# Reading mutations in a nanobody against a phage nucleotidase

The target is the 5'(3')-deoxyribonucleotidase of Bacillus phage SPbeta.

Target sequence: MKKVIAIDMDQVLADLLSDWVAYINTYDDPFLKEKDILCWDIKKYTNTNNNVYRHLDYDLFRNLNVIEGSQRVTKELMKKYEVYVVTTATNHPDSLKAKLEWLTEYFPFIPHSNVVLCGNKNIIKADIMIDDGIHNLESFEGMKILFDAPHNRNENRFIRVMNWEEIERKLL

Starting nanobody, numbered sequentially rather than by an antibody scheme: EVQLVESGGGLVQPGGSLRLSCAASGFTYTLKADYWVRQAPGKGLEWVSEINLYRGTTKYADSVEGRFTISRDNAKNTLYLQMNSLRPEDTAVYYCAKLFRGLDGTGKFQTSRGQGTLVTVSS

In silico complex, binder last:
Amino acid sequence: MKKVIAIDMDQVLADLLSDWVAYINTYDDPFLKEKDILCWDIKKYTNTNNNVYRHLDYDLFRNLNVIEGSQRVTKELMKKYEVYVVTTATNHPDSLKAKLEWLTEYFPFIPHSNVVLCGNKNIIKADIMIDDGIHNLESFEGMKILFDAPHNRNENRFIRVMNWEEIERKLL
Amino acid sequence: EVQLVESGGGLVQPGGSLRLSCAASGFTYTLKADYWVRQAPGKGLEWVSEINLYRGTTKYADSVEGRFTISRDNAKNTLYLQMNSLRPEDTAVYYCAKLFRGLDGTGKFQTSRGQGTLVTVSS
Repeated sequence: MKKVIAIDMDQVLADLLSDWVAYINTYDDPFLKEKDILCWDIKKYTNTNNNVYRHLDYDLFRNLNVIEGSQRVTKELMKKYEVYVVTTATNHPDSLKAKLEWLTEYFPFIPHSNVVLCGNKNIIKADIMIDDGIHNLESFEGMKILFDAPHNRNENRFIRVMNWEEIERKLL
Repeated sequence: EVQLVESGGGLVQPGGSLRLSCAASGFTYTLKADYWVRQAPGKGLEWVSEINLYRGTTKYADSVEGRFTISRDNAKNTLYLQMNSLRPEDTAVYYCAKLFRGLDGTGKFQTSRGQGTLVTVSS
């Protein structure tokens, strides 16, 4: 029986942070740099009173860039593991549609039955979790792989991977 | 380098109208979205409006919705903001901003913002 991998979408398969920072920089001065965002409370690092979370909508999620290597390595992982994409639902139904459409376009080899949209990941049962979110890994019971991102750079408790090539070496 | 030049600002009475333009020049790029932002005297930059190039979707800040219309002429590579029913609180320097990436279509999106055009709404 194959082991189960739960893979996060945002900042693991899809580059959310780059696009979000670019949107914020339309009205933030000085320009925000990704590397300076040391926790997930991105507003803390801006100089604006604008609602930075307004950008987390259909148009943003539908058009995110694919993180390098994720398509190829995920396809190889599916030969050895049962792969699920587990992503946090937003308050906006259109963003859920965008995420599903995005996965259909860029990860067509993952059946929709293997996509989990949820509000809280702490009920997810799997053997391995690959996630950039510290809070998700803290509550997980299994092998915890932290996908490197600026907001988790100071975390030392988990197995860290810098990219999809490192995931390939560790799991394949 | 992408360069952005705003124009069309000026002095207008309350209830009046103005049309702002933003001309873009520079090397070829892949555009994701265009924006108008403004800075009132003594205030920070305020997001005003967005037009998404891929779907043509427009969005507006609550304070301007129904009065302002963002549009784009792709042939002229020019962004517009039609401002109607202007109020004294619309007084600001208005900037256009672009979200884009380079000619090769790869890499991360970047942001450019122009130097601004002043709109004064006063009796």

All structures and outcomes here are computed predictions, untested by experiment.

## Trial 1: p.Leu99Val/p.Gly105Pro

Problem: The starting binder is the first parent sequence. What happens when its CDR3 takes valine at 99 and proline at 105?

Solution: The pair is predicted to be helpful and is carried forward. The smaller Val99 still rests against target Ala22 and Tyr23, while Pro105 brushes target Asn65, where glycine had no steady partner. Proline may stiffen the loop, but neither mutation can be credited alone.

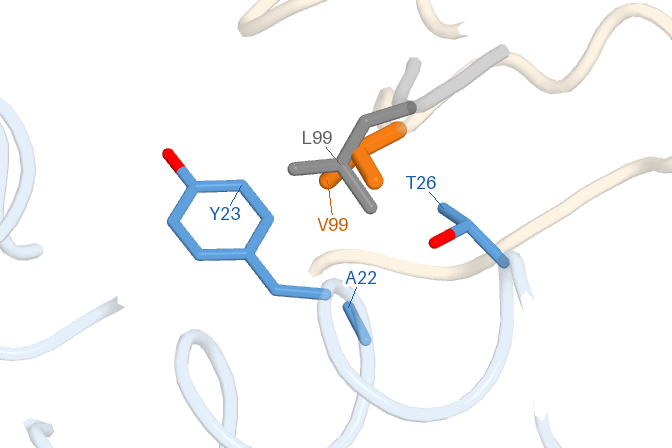
The p.Leu99Val site, with the old side chain gray, the new one orange, and target Ala22, Tyr23 and Thr26 blue. Dashes in these pictures mark polar contacts in a single prediction; the text follows the consensus of the predictions, so the two can differ.

## Trial 2: p.Thr57Asn/p.Thr111Asn

Problem: How does the binder fare with asparagine replacing Thr57 in CDR2 and Thr111 in CDR3?

Solution: The change is predicted to be harmless, and the parent sequence stays. Asn57 turns a glancing contact with target Asp59 into a hydrogen bond. Asn111 keeps threonine's contacts with target Ala22, Asn25 and Thr26 but loses target Phe31. Gains and losses may cancel.

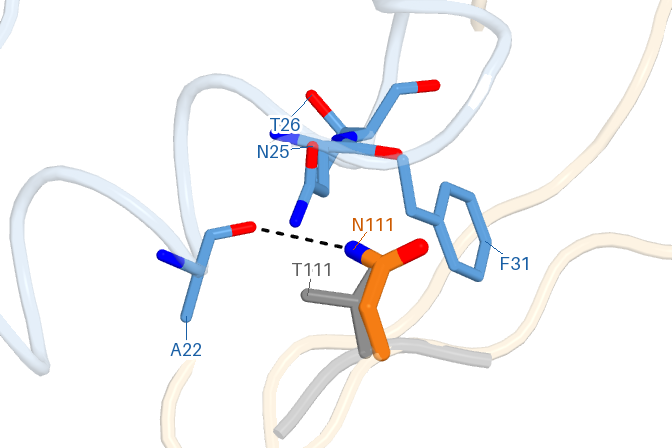
Binder p.Thr111Asn beside target Ala22, Asn25, Thr26 and Phe31.

## Trial 3: p.Lys32His/p.Phe109His

Problem: What follows when histidine replaces binder Lys32 in CDR1 and Phe109 in CDR3?

Solution: Predicted stability is about the same, so neither mutation is kept. His32 trades lysine's salt bridge with target Asp19 for hydrogen bonds to target Tyr23 and the Asp59 backbone. His109 hydrogen-bonds to target Asp19 and Asn65, which phenylalanine only lay against. This polar patch seems to accept either arrangement.

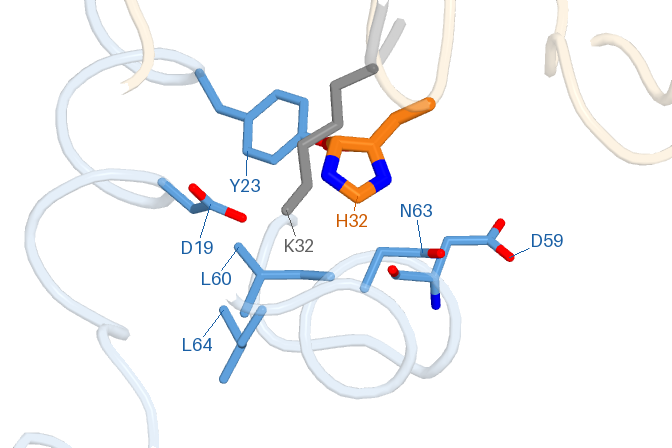
Binder p.Lys32His among target Asp19, Tyr23, Asp59 and Asn63.

## Trial 4: p.Phe109His

Problem: What does histidine at binder position 109 do by itself?

Solution: Alone it is predicted to be harmless, leaving the parent sequence unchanged. The backbone bond to target Ser18 persists, and the polar ring adds hydrogen bonds to target Asp19 and Asn65. However, binder Lys32 loses its salt bridge to that same aspartate, which may offset the gain.

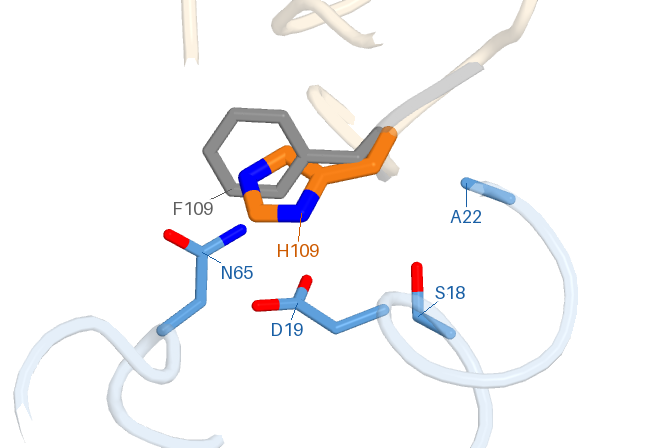
Target Ser18, Asp19, Ala22 and Asn65 around binder p.Phe109His.

## Trial 5: p.Tyr54His/p.Gln110Leu

Problem: How does the complex respond to histidine at 54 in the binder's CDR2 and leucine at 110 in CDR3?

Solution: These mutations are predicted to destabilize it and are dropped. Tyr54 lay against target Arg62 and Asn63 and hydrogen-bonded to the arginine, whereas the shorter His54 reaches only the asparagine. Position 110 grazes target Ala22 either way, making the lost arginine contact the likelier cause.

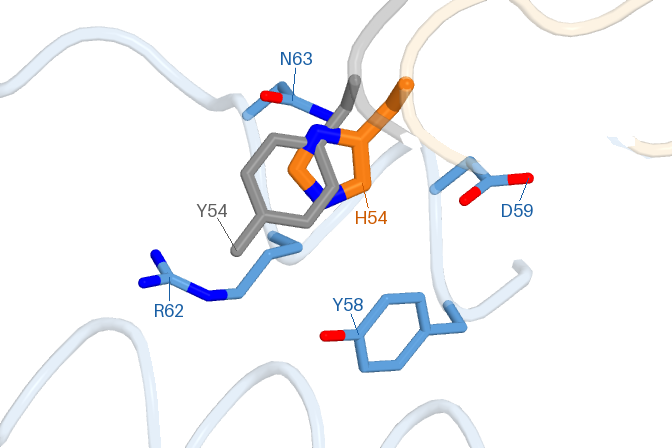
Binder p.Tyr54His with target Tyr58, Asp59, Arg62 and Asn63.

## Trial 6: p.Phe100Ile/p.Gly107Ser

Problem: Within the binder's CDR3, Phe100 becomes isoleucine and Gly107 becomes serine. What results?

Solution: The pair is predicted to be neutral and is not adopted. Neither residue at 100 engages the target steadily. Ser107 loses glycine's backbone bond to target Asn65, but new contacts elsewhere, including binder Tyr35 against target His55, may compensate.

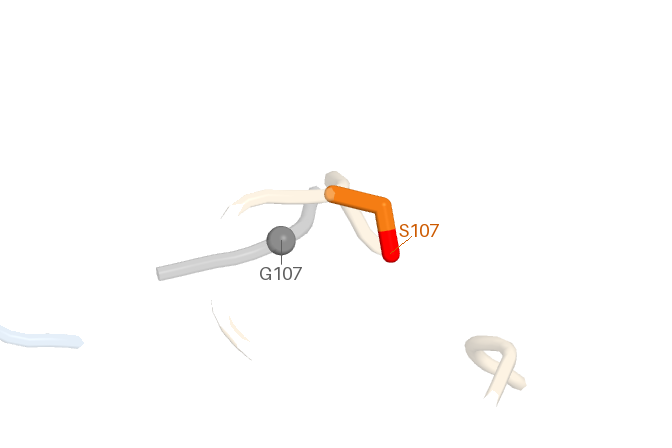
Binder p.Gly107Ser, with no target residue near enough to draw.

## Trial 7: p.Lys32Met

Problem: What is the effect of uncharged methionine in place of binder Lys32 in CDR1?

Solution: The swap is predicted to be harmless, and the parent sequence stands. Met32 touches only target Asn63, giving up target Tyr23 and the salt bridge to target Asp19. That bridge appears dispensable here, perhaps because another forms between binder Glu50 and target Arg54.

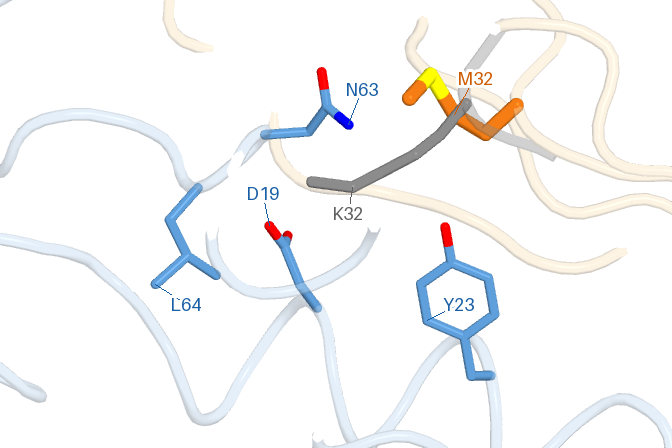
Binder p.Lys32Met near target Asp19, Tyr23, Asn63 and Leu64.

## Trial 8: p.Arg55Ser/p.Lys108Arg

Problem: What comes of serine at 55 in the binder's CDR2 together with arginine at 108 in CDR3?

Solution: The prediction is that they are probably harmful, so they are set aside. Ser55 leaves target Tyr58 and replaces a salt bridge to target Asp59 with a hydrogen bond. Arg108 preserves lysine's salt bridges to target Asp15 and Glu34, though neighbouring binder Gly107 loses its bond to target Asn65. Either mutation could be responsible.

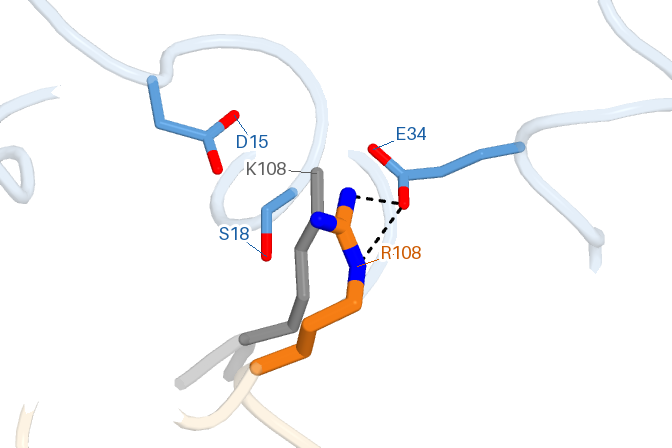
Target Asp15, Ser18 and Glu34 around binder p.Lys108Arg.

## Trial 9: p.Lys59Tyr/p.Arg101Gln

Problem: What if binder Lys59 in CDR2 becomes tyrosine and Arg101 in CDR3 becomes glutamine?

Solution: Little change in stability is predicted, and the parent sequence remains. Tyr59 only skims the target, giving up lysine's salt bridges to target Asp57 and Asp59. Gln101 hydrogen-bonds to target Asn65 as arginine did. Neither positive charge seems essential in this setting.

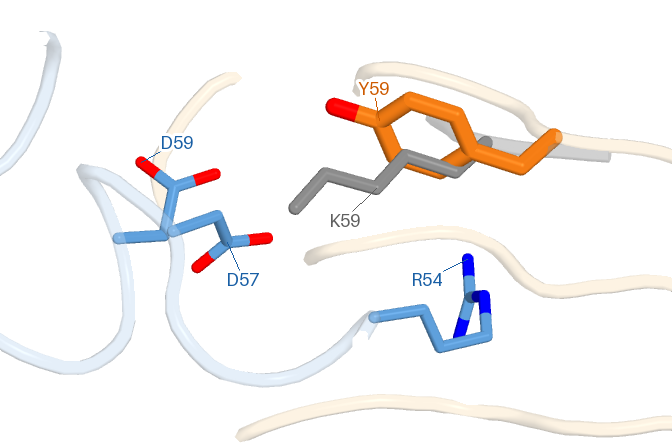
Binder p.Lys59Tyr beside target Arg54, Asp57 and Asp59.

## Trial 10: p.Asn52His

Problem: How does histidine compare with asparagine at 52 in the binder's CDR2?

Solution: Histidine is predicted to stabilize the complex and enters the parent sequence. It gives up the hydrogen bond to target Asp59 but stays against that residue and also reaches target Tyr23. Binder Thr57 now bonds to the aspartate, binder Glu50 pairs with target Arg54, and binder Tyr35 meets target His55. The benefit may come from the ring's packing, these surrounding adjustments, or both.

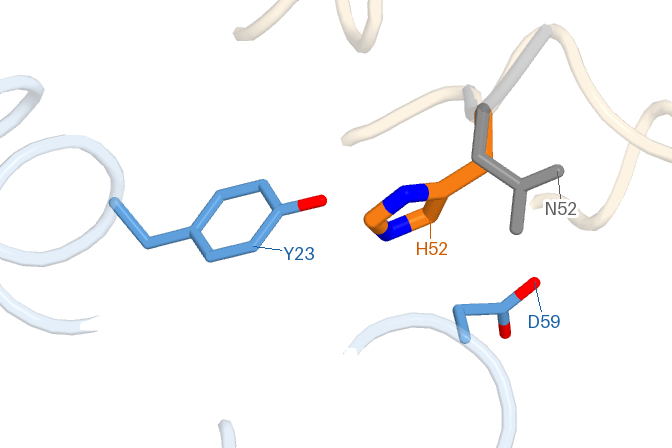
Binder p.Asn52His with target Tyr23 and Asp59.

## Trial 11: p.Arg55Ser

Problem: What does serine at binder position 55 do on its own?

Solution: It is predicted to be harmless and is not retained. Contact with target Tyr58 again disappears, and a hydrogen bond replaces the salt bridge to target Asp59, apparently an adequate substitute. This casts some suspicion on p.Lys108Arg in trial 8, although the parent sequence has since changed.

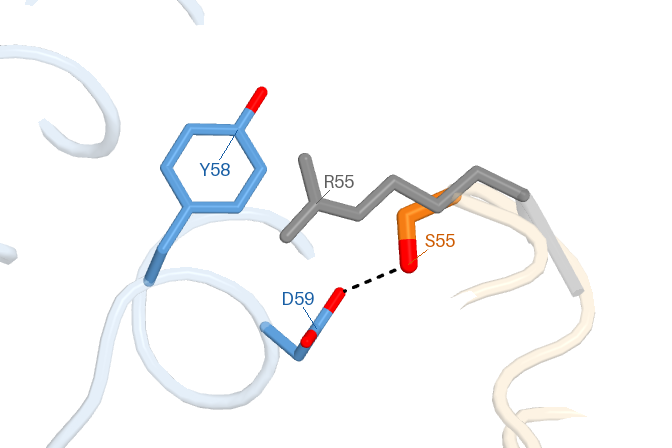
Binder p.Arg55Ser next to target Tyr58 and Asp59.

## Trial 12: p.Glu50Ser/p.Thr111Ser

Problem: Serine replaces binder Glu50 in CDR2 and Thr111 in CDR3. How does the design fare?

Solution: The pair is predicted to be very harmful and is discarded. Glu50 formed a salt bridge with target Arg54, despite lying near the like-charged target Asp57; Ser50 has no lasting contact. Ser111 loses target Phe31 and moves its hydrogen bond from the target backbone at Ala22 to Asn25. Both shortenings may matter, though losing that phenylalanine contact was tolerated in trial 2.

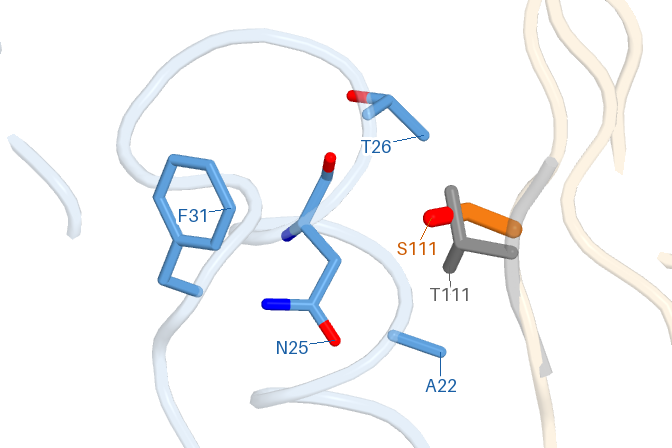
Target Ala22, Asn25, Thr26 and Phe31 around binder p.Thr111Ser.

## Trial 13: p.Thr57Lys/p.Ala97His

Problem: What happens with lysine at 57 in the binder's CDR2 and histidine at 97 in CDR3?

Solution: The mutations are predicted to destabilize the complex severely, so the parent sequence stays. Thr57 had hydrogen-bonded to target Asp59, and Ala97 sat against target Thr26. The variant cannot be placed reliably on the target, so its contacts offer no explanation. Crowding by histidine in alanine's small space is one possibility.

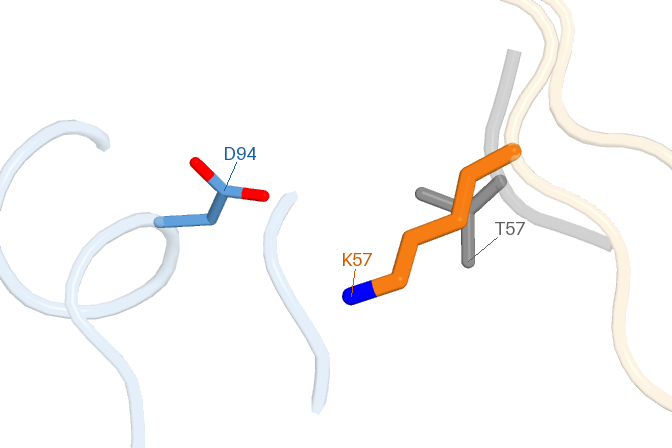
Binder p.Thr57Lys and target Asp94, with the old binder overlaid on the new pose.

## Trial 14: p.His52Ser/p.Phe109Ala

Problem: What follows when binder His52 in CDR2 shrinks to serine and Phe109 in CDR3 to alanine?

Solution: Together they are predicted to be helpful, and both join the parent sequence. Ser52 leaves target Tyr23 but hydrogen-bonds to target Asp59. Phe109 had only fleeting contacts by this stage, whereas Ala109 sits against target Asp19 and bonds through its backbone to target Ser18. Binder Lys32 and Tyr35 gain hydrogen bonds to target Asn65 and His55, respectively. Smaller side chains may let the surfaces settle together, though each mutation's share is unknown.

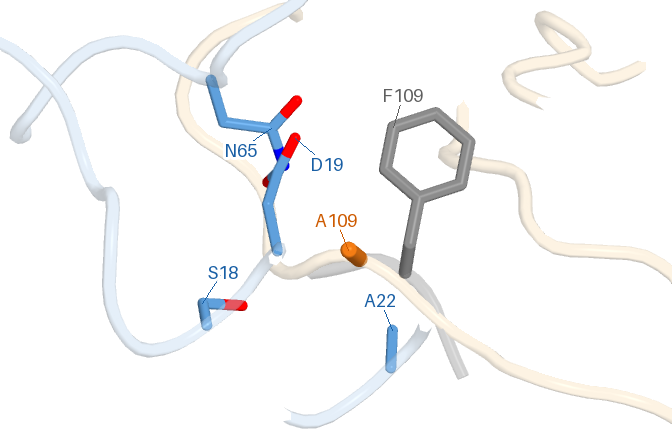
Binder p.Phe109Ala among target Ser18, Asp19, Ala22 and Asn65.

## Trial 15: p.Lys32Glu/p.Gln110Pro

Problem: How does the binder respond to glutamate at 32 in CDR1 and proline at 110 in CDR3?

Solution: A large destabilization is predicted, and the pair is rejected. Lys32 paired with target Asp19 and hydrogen-bonded to target Asn63 and Asn65. Glu32 bonds to target Tyr23 but puts negative charge beside the aspartate. Since histidine and methionine were tolerated earlier, repulsion is a likelier cause than the missing bridge. Pro110 loses a faint contact with target Ala22 and may also distort the loop.

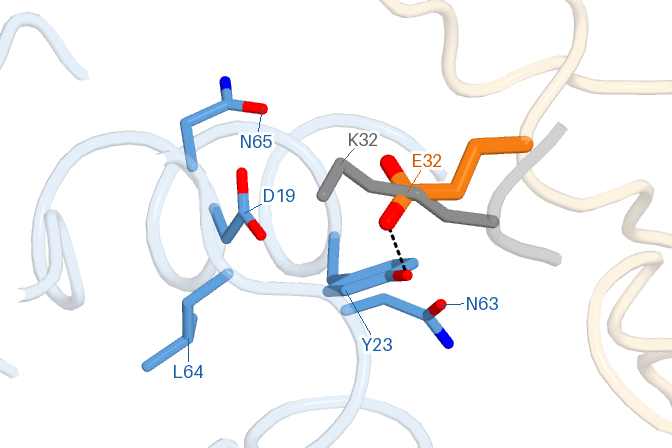
Binder p.Lys32Glu with target Asp19, Tyr23, Asn63 and Asn65.

## Trial 16: p.Leu53His/p.Tyr54Trp

Problem: What do histidine at 53 and tryptophan at 54 do in the binder's CDR2?

Solution: They are predicted to be slightly harmful and are left behind. His53 loses leucine's light touch on target Asn63, while the broader Trp54 covers that residue as well as tyrosine's partner, target Arg62. The small cost may arise elsewhere, as binder Tyr35 loses its bond to target His55 and binder Pro105 leaves target Tyr106.

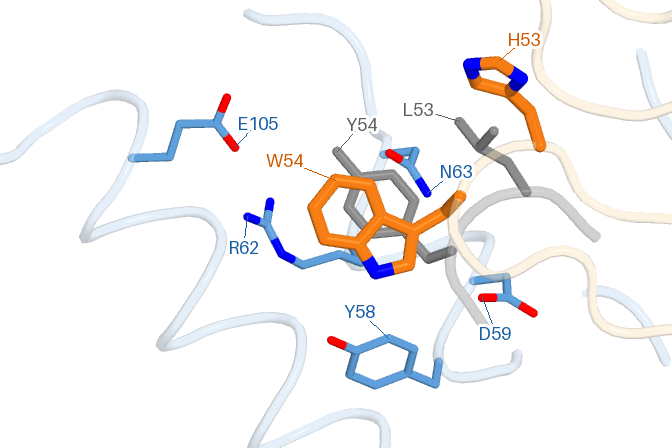
Binder p.Leu53His/p.Tyr54Trp near target Tyr58, Asp59, Arg62 and Asn63.

## Trial 17: p.Lys108His

Problem: What is the effect of histidine in place of binder Lys108 in CDR3?

Solution: This mutation is predicted to destabilize the complex and is not kept. Salt bridges to target Asp15 and Glu34 give way to hydrogen bonds with target Ser18 and Glu34. A shorter, mostly neutral side chain probably suits this acidic patch less well.

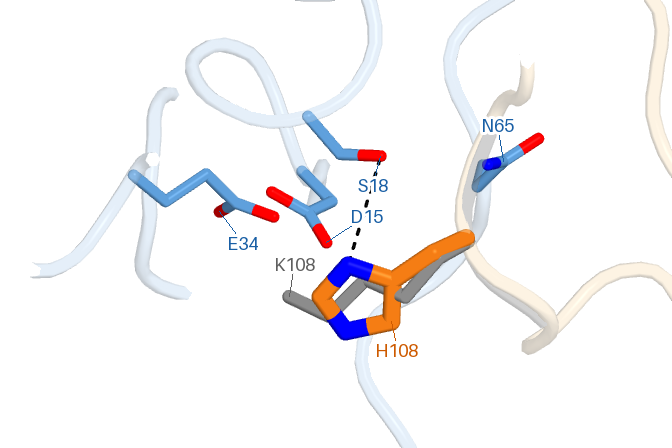
Binder p.Lys108His beside target Asp15, Ser18 and Glu34.

## What this target wants from a binder

The best design comes from trial 14. It carries p.Asn52Ser/p.Leu99Val/p.Gly105Pro/p.Phe109Ala relative to the start and is predicted to form a far better interface, with a confidently modelled pose.

Final sequence: EVQLVESGGGLVQPGGSLRLSCAASGFTYTLKADYWVRQAPGKGLEWVSEISLYRGTTKYADSVEGRFTISRDNAKNTLYLQMNSLRPEDTAVYYCAKVFRGLDPTGKAQTSRGQGTLVTVSS

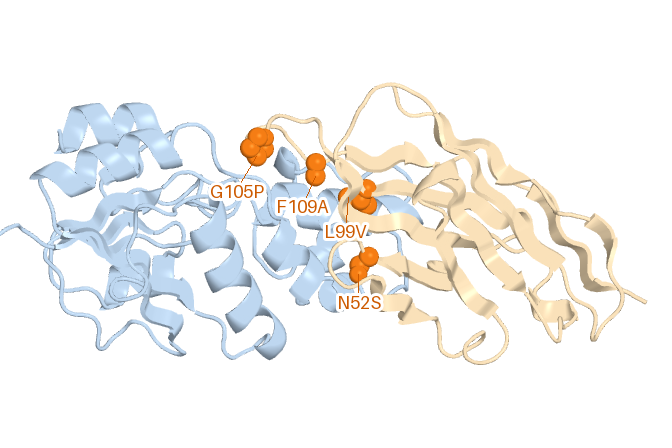
The whole final complex, with the target pale blue, the binder pale orange, and side chains that differ from the start as orange spheres.

The predictions favor aromatic and nonpolar cover for the target helix spanning Ala22 to Tyr27, supplied by binder Tyr35, Leu45 and Trp47, which were never varied, and the compact Ala97 and Val99. Binder Thr111 and Arg113 hydrogen-bond to that helix's backbone.

Near the target's acidic residues, they favor lysine at binder position 108 and a positive or neutral side chain at 32, while the charges at 55 and 59 appear replaceable. They also favor binder Tyr54 against target Arg62, Pro105 beside target Val66 and Tyr106, and small Ser52 and Ala109 in combination.

In the binder, the predictions argue against histidine at 108. Judging only from paired mutations, they also discourage negative charge at 32 with proline at 110, serine at both 50 and 111, bulky residues at both 57 and 97, and replacing Tyr54.